# Reading a nanobody interface with a YolD-like protein

Our target was a YolD-like family protein from Bacillales.

Target sequence: MSIFGYPADIIHKSAILDEWNRVTDYNSIPKKAKVVEEQKLIKNDKGEDVISIAEIHLEGIQDIKTQDYFLYTNALGKEIRYDIKHIEIKKNIGTDDVKKVIIYG

Starting nanobody, numbered sequentially and not by an antibody scheme: QLQLVESGGGLVQAGGSMRLSCAASGSIEGYLMGWHRQAPGKQRELVAAILDLITGRDDSVKGRFTISRDNTKNTVYLQMNSLKVEDTAVYYCARGGDSGNGDYYWGQGTQVTVSS

All the structures and effects that follow were computed, not measured.

## 1. Tyr31Asp and Leu32Phe

We began with Tyr31Asp and Leu32Phe, predicted to be far worse than the running best, our starting nanobody. In CDR1, Tyr31 had rested against the target's Leu17 and Lys65, while Leu32 shared a backbone hydrogen bond with target Ile64. The mutant could not be placed reliably. Losing an aromatic ring or crowding the backbone pairing could each have been responsible.

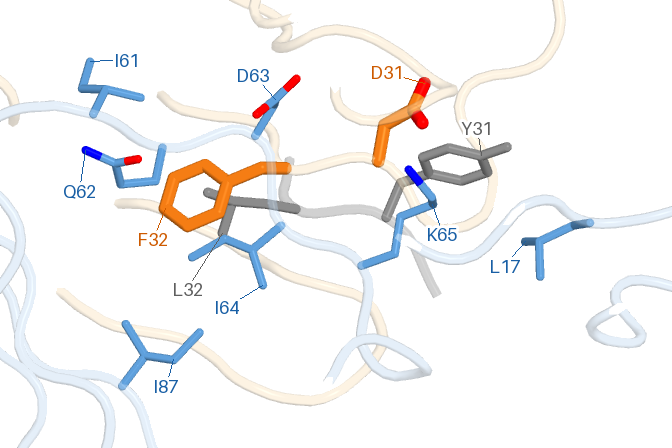
Tyr31Asp and Leu32Phe near target Leu17, Ile64 and Lys65, with old side chains gray, new ones orange and target residues blue. These views use one predicted model apiece and draw its polar contacts as dashes; a bond that most other predictions lack is treated as absent in the text.

## 2. Ala49Pro and Asp58Asn

The binder with Ala49Pro and Asp58Asn was predicted to fall far short of the running best. In CDR2, Ala49 had just grazed target Ile89, and Asp58 had formed a salt bridge with target Lys91. No dependable complex emerged. Proline restricts the backbone and asparagine removes a charge, so we had two suspects.

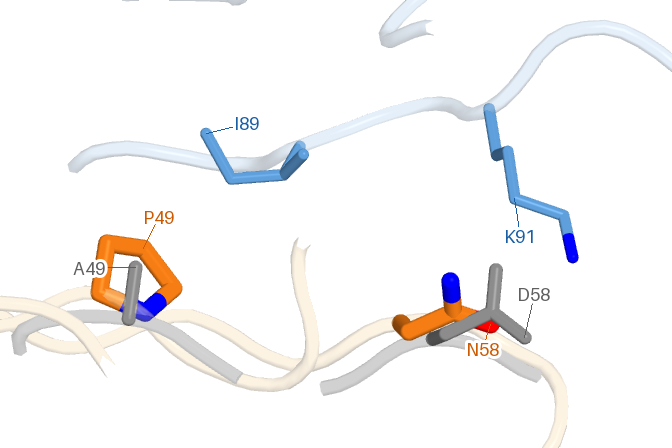
Ala49Pro and Asp58Asn with target Ile89 and Lys91.

## 3. Gly96Ile

Given Gly96Ile, the model expected binding far weaker than that of the running best. This CDR3 glycine had lightly touched target Asp63, and with isoleucine the binder found no convincing position. Perhaps the loop had no room for a branched side chain, or needed a shape that glycine adopts more easily.

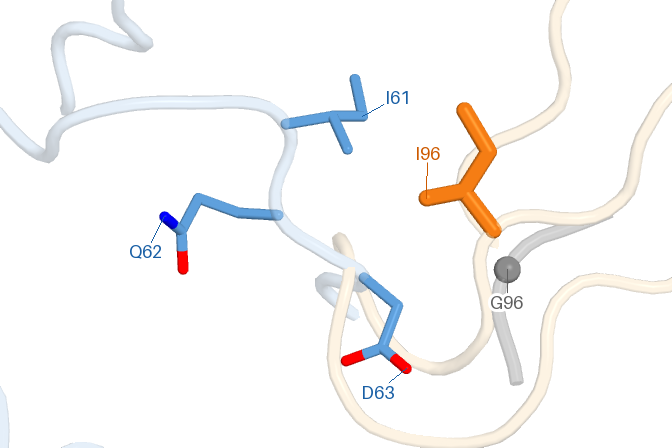
Gly96Ile laid onto the earlier design's pose, beside target Ile61, Gln62 and Asp63.

## 4. Asp103Tyr

Next came Asp103Tyr, and against the running best the prediction was far worse. Asp103, also in CDR3, had only brushed target Asp63, yet the tyrosine mutant gave no trustworthy binding arrangement. So slight a contact did not explain so large a loss.

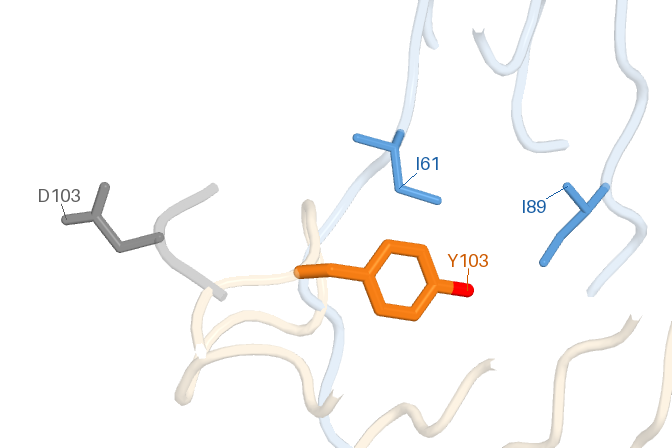
Asp103Tyr overlaid on the earlier design's pose, with target Ile61 and Ile89.

## 5. Ile54Leu and Gly100Ala

The binder carrying Ile54Leu and Gly100Ala was expected to underperform the running best badly. Ile54 in CDR2 had leaned on target Asp45 and His86, while the backbone of Gly100 in CDR3 hydrogen-bonded to target Ser14 and Asp63. The mutant's placement was uncertain. These substitutions looked mild, but moving a branch can spoil a fit, and adding a methyl group can strain a turn.

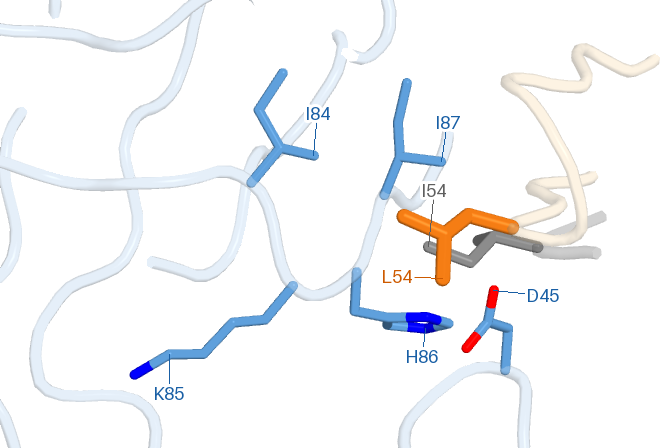
Ile54Leu near target Asp45, Lys85 and His86.

## 6. Asp58Ser

With Asp58Ser, the model expected binding to drop far below the running best. Here we had a change to this CDR2 aspartate alone, and it left no reliable complex. Serine is shorter and neutral, so the likely cost was the salt bridge to target Lys91.

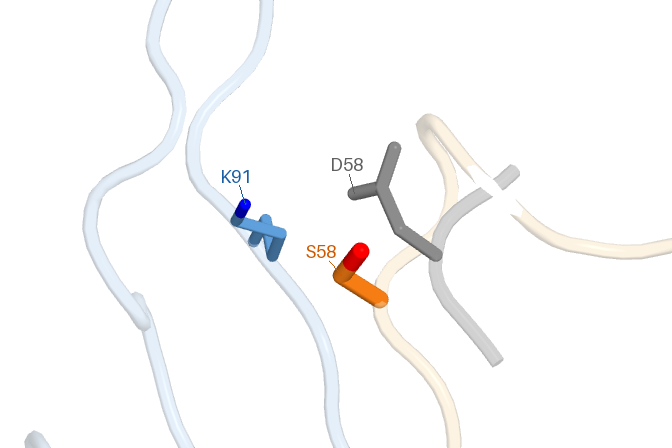
Asp58Ser beside target Lys91.

## 7. Tyr104Met

For Tyr104Met versus the running best, the computed result was about equal. The CDR3 tyrosine had covered target Ile61, Gln62 and Asp63 and hydrogen-bonded to the Gln62 backbone. Methionine kept only Ile61.

Elsewhere, binder Leu51 traded target Ile87 for Ile84, binder Ile54 reached target Lys85, and binder Asp59 formed a salt bridge with target Lys90. Those gains may have offset the losses, but the substitution was not kept.

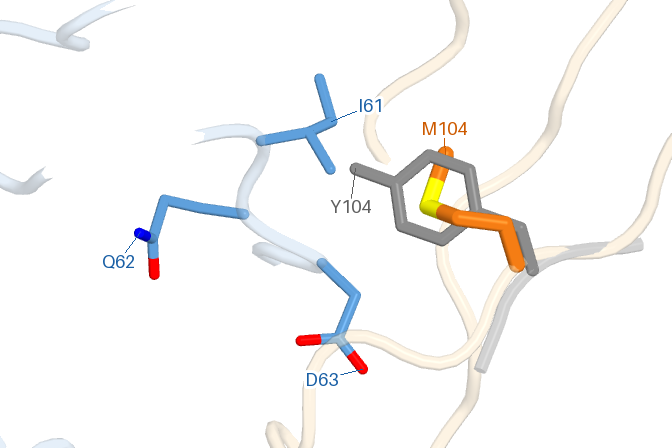
Tyr104Met against target Ile61, Gln62 and Asp63.

## 8. Gly30Phe and Gly100Asn

The binder with Gly30Phe and Gly100Asn trailed the running best by a wide predicted margin. Both glycines had made hydrogen bonds through their backbones, Gly30 in CDR1 to target Thr66, and Gly100 in CDR3 to target Ser14 and Asp63. No credible pose remained. Gly100 had now been replaced in two poor mutants, which was suggestive, although neither isolated it.

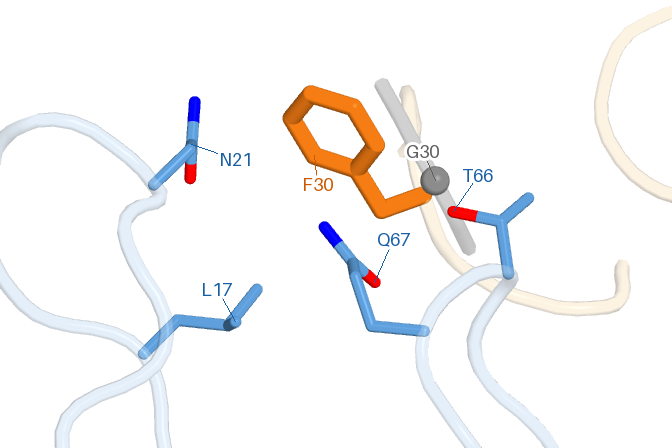
Gly30Phe among target Leu17, Asn21, Thr66 and Gln67.

## 9. Asp52Lys

Given Asp52Lys, expected binding was greatly diminished relative to the running best. Asp52 in CDR2 had touched and hydrogen-bonded to target Thr66, but it also sat near the negative charge of target Asp45. You might think that reversing the charge would help, yet the mutant could not be positioned with confidence. Possibly lysine was too long for the space.

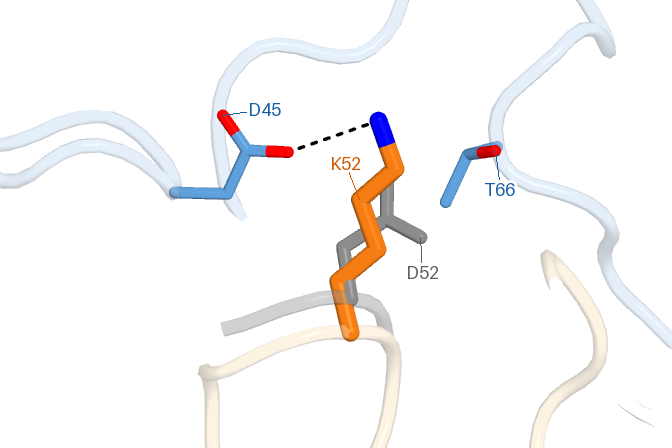
Asp52Lys with target Asp45 and Thr66.

## 10. Asp52Gly

At the same position, Asp52Gly was predicted to be far better than the running best. Glycine gave up the hydrogen bond to target Thr66, now scarcely touching it, and removed the like charge beside target Asp45. The backbone of binder Gly100 gained a hydrogen bond to target Lys31, while binder Gly30 lost one to Thr66 but kept its backbone pairing.

Taken with the lysine result, this suggested that relieving the repulsion helped as long as the replacement was small. This mutant became the running best.

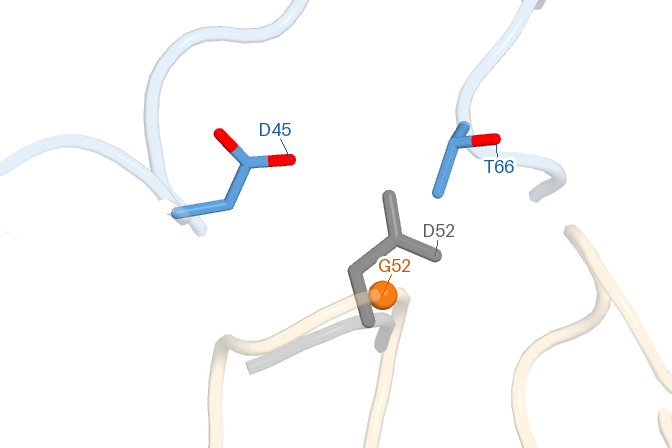
Asp52Gly with target Asp45 and Thr66.

## 11. Gly97His

The binder with Gly97His was modelled as much weaker than the running best. In CDR3, faint contacts with target Asp63 and Lys65 became backbone hydrogen bonds, while Glu45 in the binder's framework lost a salt bridge to target Lys91. The larger residue may have shifted the binder, although these contacts did not account for the size of the drop.

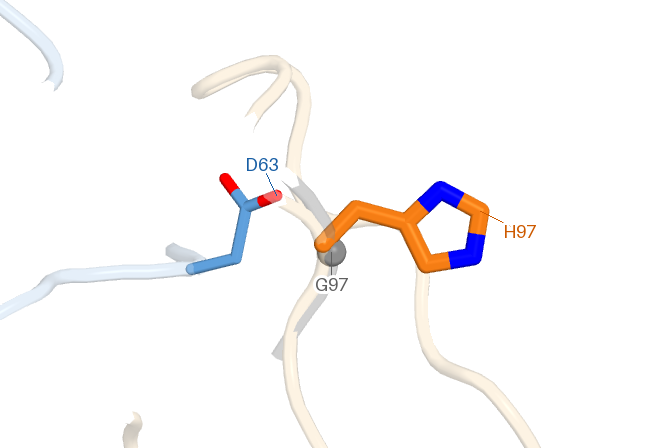
Gly97His beside target Asp63.

## 12. Gly30Tyr and Gly102His

Given Gly30Tyr and Gly102His, the model expected far poorer binding than for the running best. In CDR1, Tyr30 kept the backbone pairing with target Thr66 and added contact with Asn21 and Gln67. In CDR3, His102 kept the backbone bond to target Asp63, lay against Gln62 and hydrogen-bonded to the Ile61 backbone.

Binder Asp58 also gained a salt bridge to target Lys99, but binder Glu29 left target Asn21, and binder Leu46 lost a backbone hydrogen bond to target Lys91. The new contacts may have come at the price of strain in either loop.

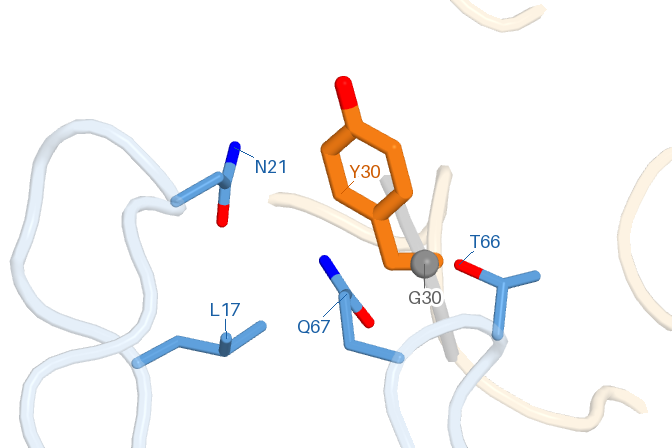
Gly30Tyr among target Leu17, Asn21, Thr66 and Gln67.

## 13. Tyr31Phe and Ser99Asn

Tyr31Phe with Ser99Asn, set against the running best, gave a worse prediction. Phe31 preserved the CDR1 packing against target Leu17 and Lys65. In CDR3, Ser99 had skimmed target Ser14, Asn27, Ile29 and Asp63, whereas Asn99 made a backbone hydrogen bond to Ser14.

Binder Leu32 gained packing against target Ile64, but the binder's Glu29, Leu46 and Gly100 lost their respective contacts with target Asn21, Lys91 and Lys31. Those scattered losses may have mattered, though we could not assign them to either substitution.

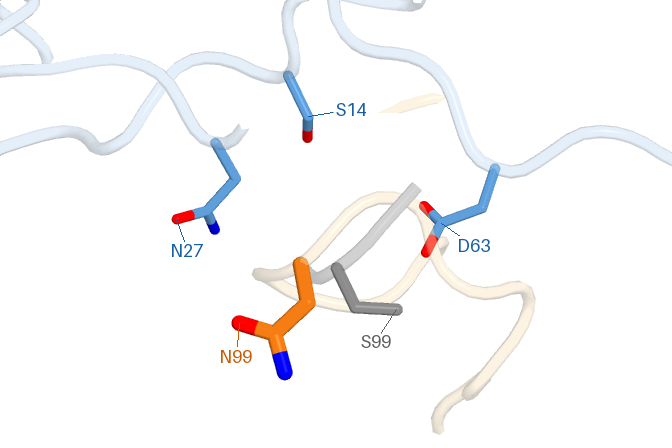
Ser99Asn near target Ser14, Asn27 and Asp63.

## 14. Glu29Ser and Leu51Tyr

The binder bearing Glu29Ser and Leu51Tyr was predicted to lag far behind the running best. Glu29 in CDR1 had met target Asn21, and Leu51 in CDR2 had nestled among target Ile64, Lys65, Thr66 and Ile87. The model settled on no clear complex. Tyrosine may have been too large for that partly hydrophobic site, but the serine could also have contributed.

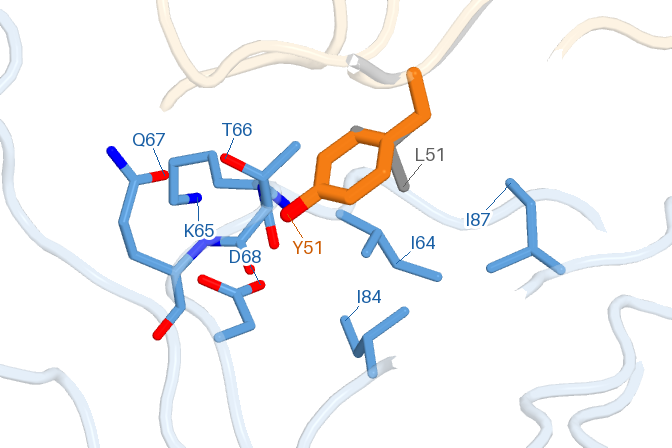
Leu51Tyr laid onto the earlier design's pose, among target Ile64, Lys65, Thr66, Ile84 and Ile87.

## 15. Gly56Ala

With Gly56Ala, the model expected binding to improve on the running best. This CDR2 glycine had made no lasting contact, whereas alanine sat against target Ile87, Glu88 and Ile89. Its methyl group probably filled a small gap along that strand.

Binder Leu32 and Leu51 also gained packing against target Ile64 and Ile84, respectively. Binder Glu45 switched its salt bridge from target Lys91 to Lys99, and binder Leu46 and Asp58 lost contacts with Lys91. The alanine was carried forward alongside Gly52.

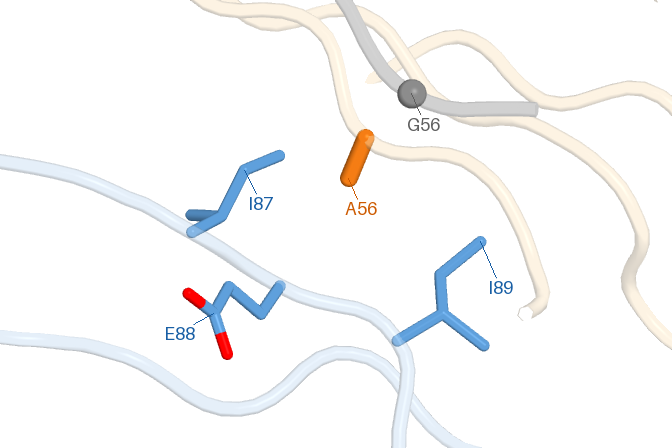
Gly56Ala against target Ile87, Glu88 and Ile89.

## 16. Arg57Tyr

For Arg57Tyr against the running best, the computed outcome was worse. Both residues at this CDR2 position made only glancing contact with target Ile89, and binder Tyr104 even gained a hydrogen bond to the backbone of target Asp63. The contacts left the decline unexplained.

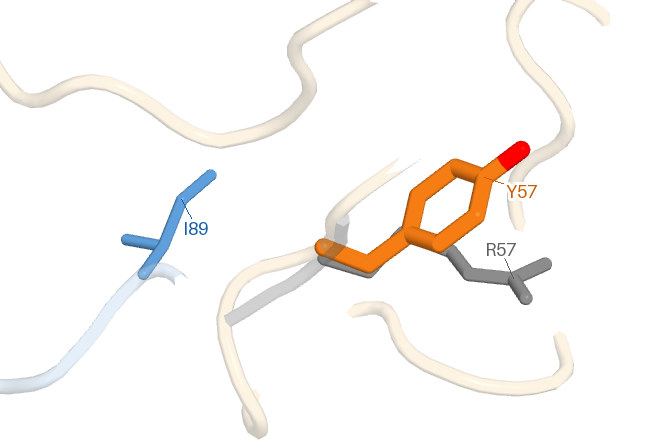
Arg57Tyr beside target Ile89.

## 17. Asp58Asn

The binder with Asp58Asn was predicted to underperform the running best. By now this CDR2 aspartate formed its salt bridge with target Lys99, and neutral asparagine merely rested against target Lys91. Binder Gly97 gained a backbone bond to target Asp63, but the binder's Leu51, Ala56 and Gly100 lost contacts with target Ile87, Glu88 and Ser14, respectively, and binder Glu45 approached the like charge of target Asp96. As with serine, the missing charge seemed to matter.

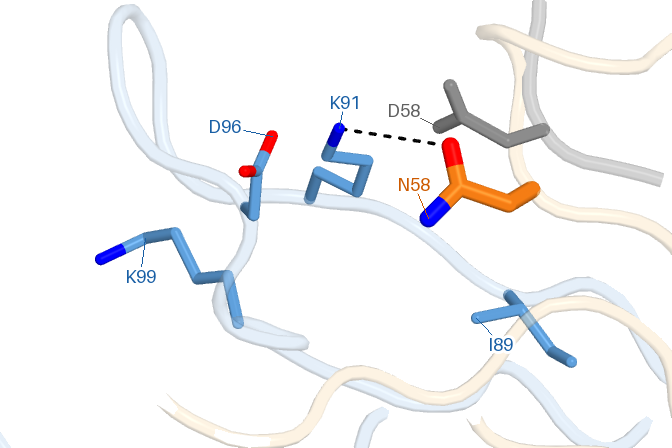
Asp58Asn near target Ile89, Lys91, Asp96 and Lys99.

## 18. Gly30Asn and Arg57Met

Given Gly30Asn and Arg57Met, the model expected stronger binding than for the running best. In CDR1, Asn30 retained the backbone pairing with target Thr66, added a hydrogen bond to it, and fitted against both Thr66 and Gln67. Met57 in CDR2, like arginine, hardly reached target Ile89, and binder Glu29 lost touch with target Asn21.

A small amide plausibly suited those polar neighbours, but neither substitution was tested alone, so the gain belonged to the pair. Both were carried forward.

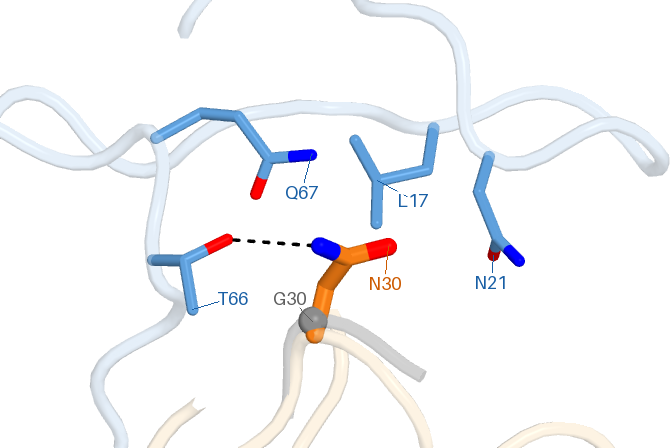
Gly30Asn among target Leu17, Asn21, Thr66 and Gln67.

## 19. Asp58Tyr and Asp103His

Asp58Tyr with Asp103His was computed to be worse than the running best. In CDR2, Tyr58 spread across target Ile89, Lys90, Lys91 and Lys99 but gave up the salt bridge. His103 in CDR3 remained marginal to target Asp63.

Binder His36 met target Ile61, and target Lys90 gained both a salt bridge with binder Asp59 and a like-charged neighbour in binder Lys62. Binder Leu32 and Leu46 lost target Val101 and Lys100, respectively. Broader packing may not have replaced the charge pair, although the histidine could have shared the blame.

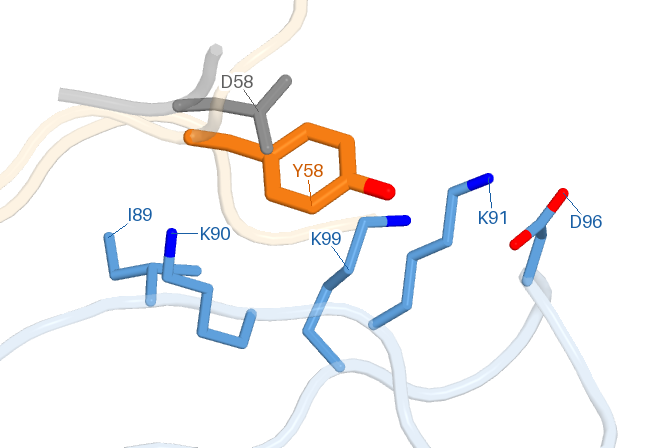
Asp58Tyr with target Ile89, Lys90, Lys91 and Lys99.

## What the target wanted from a binder

The overall best design carried Gly30Asn, Asp52Gly, Gly56Ala and Arg57Met, and it was predicted to bind far better than the start.

Its sequence: QLQLVESGGGLVQAGGSMRLSCAASGSIENYLMGWHRQAPGKQRELVAAILGLITAMDDSVKGRFTISRDNTKNTVYLQMNSLKVEDTAVYYCARGGDSGNGDYYWGQGTQVTVSS

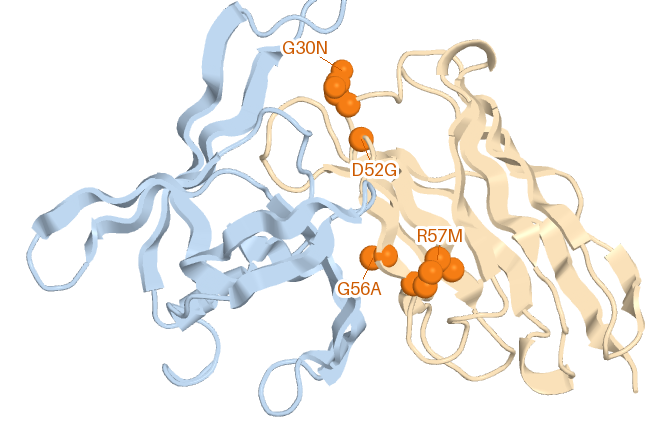
The whole final complex, with the target pale blue, the binder pale orange and the side chains that differ from the start as orange spheres.

So what did the predictions favor? First, backbone hydrogen bonds along the target's loop from Asp63 to Thr66, supplied by binder positions 30, 32 and 98 through 102, apart from Ser99, which reached target Ser14 and Asn27. Around these lay an aromatic ring at binder position 31, aliphatic side chains at 32, 46, 51 and 54, and tyrosine at 104, where methionine did about as well. Asparagine at 30 was favored in combination with methionine at 57.

Second, they favored small residues and a well-placed charge in CDR2: glycine at 52 near target Asp45, alanine at 56 against target Ile87 and Ile89, and aspartate at 58, which joined binder Glu45 in pairing with target Lys99.

They argued against either aspartate or lysine at binder position 52, a neutral residue at 58, tyrosine at 57 or 103, and bulk in place of Gly96 or Gly97. Replacing the binder's Gly100 or Gly102, or enlarging Leu51, also looked risky, though that evidence came only from paired substitutions.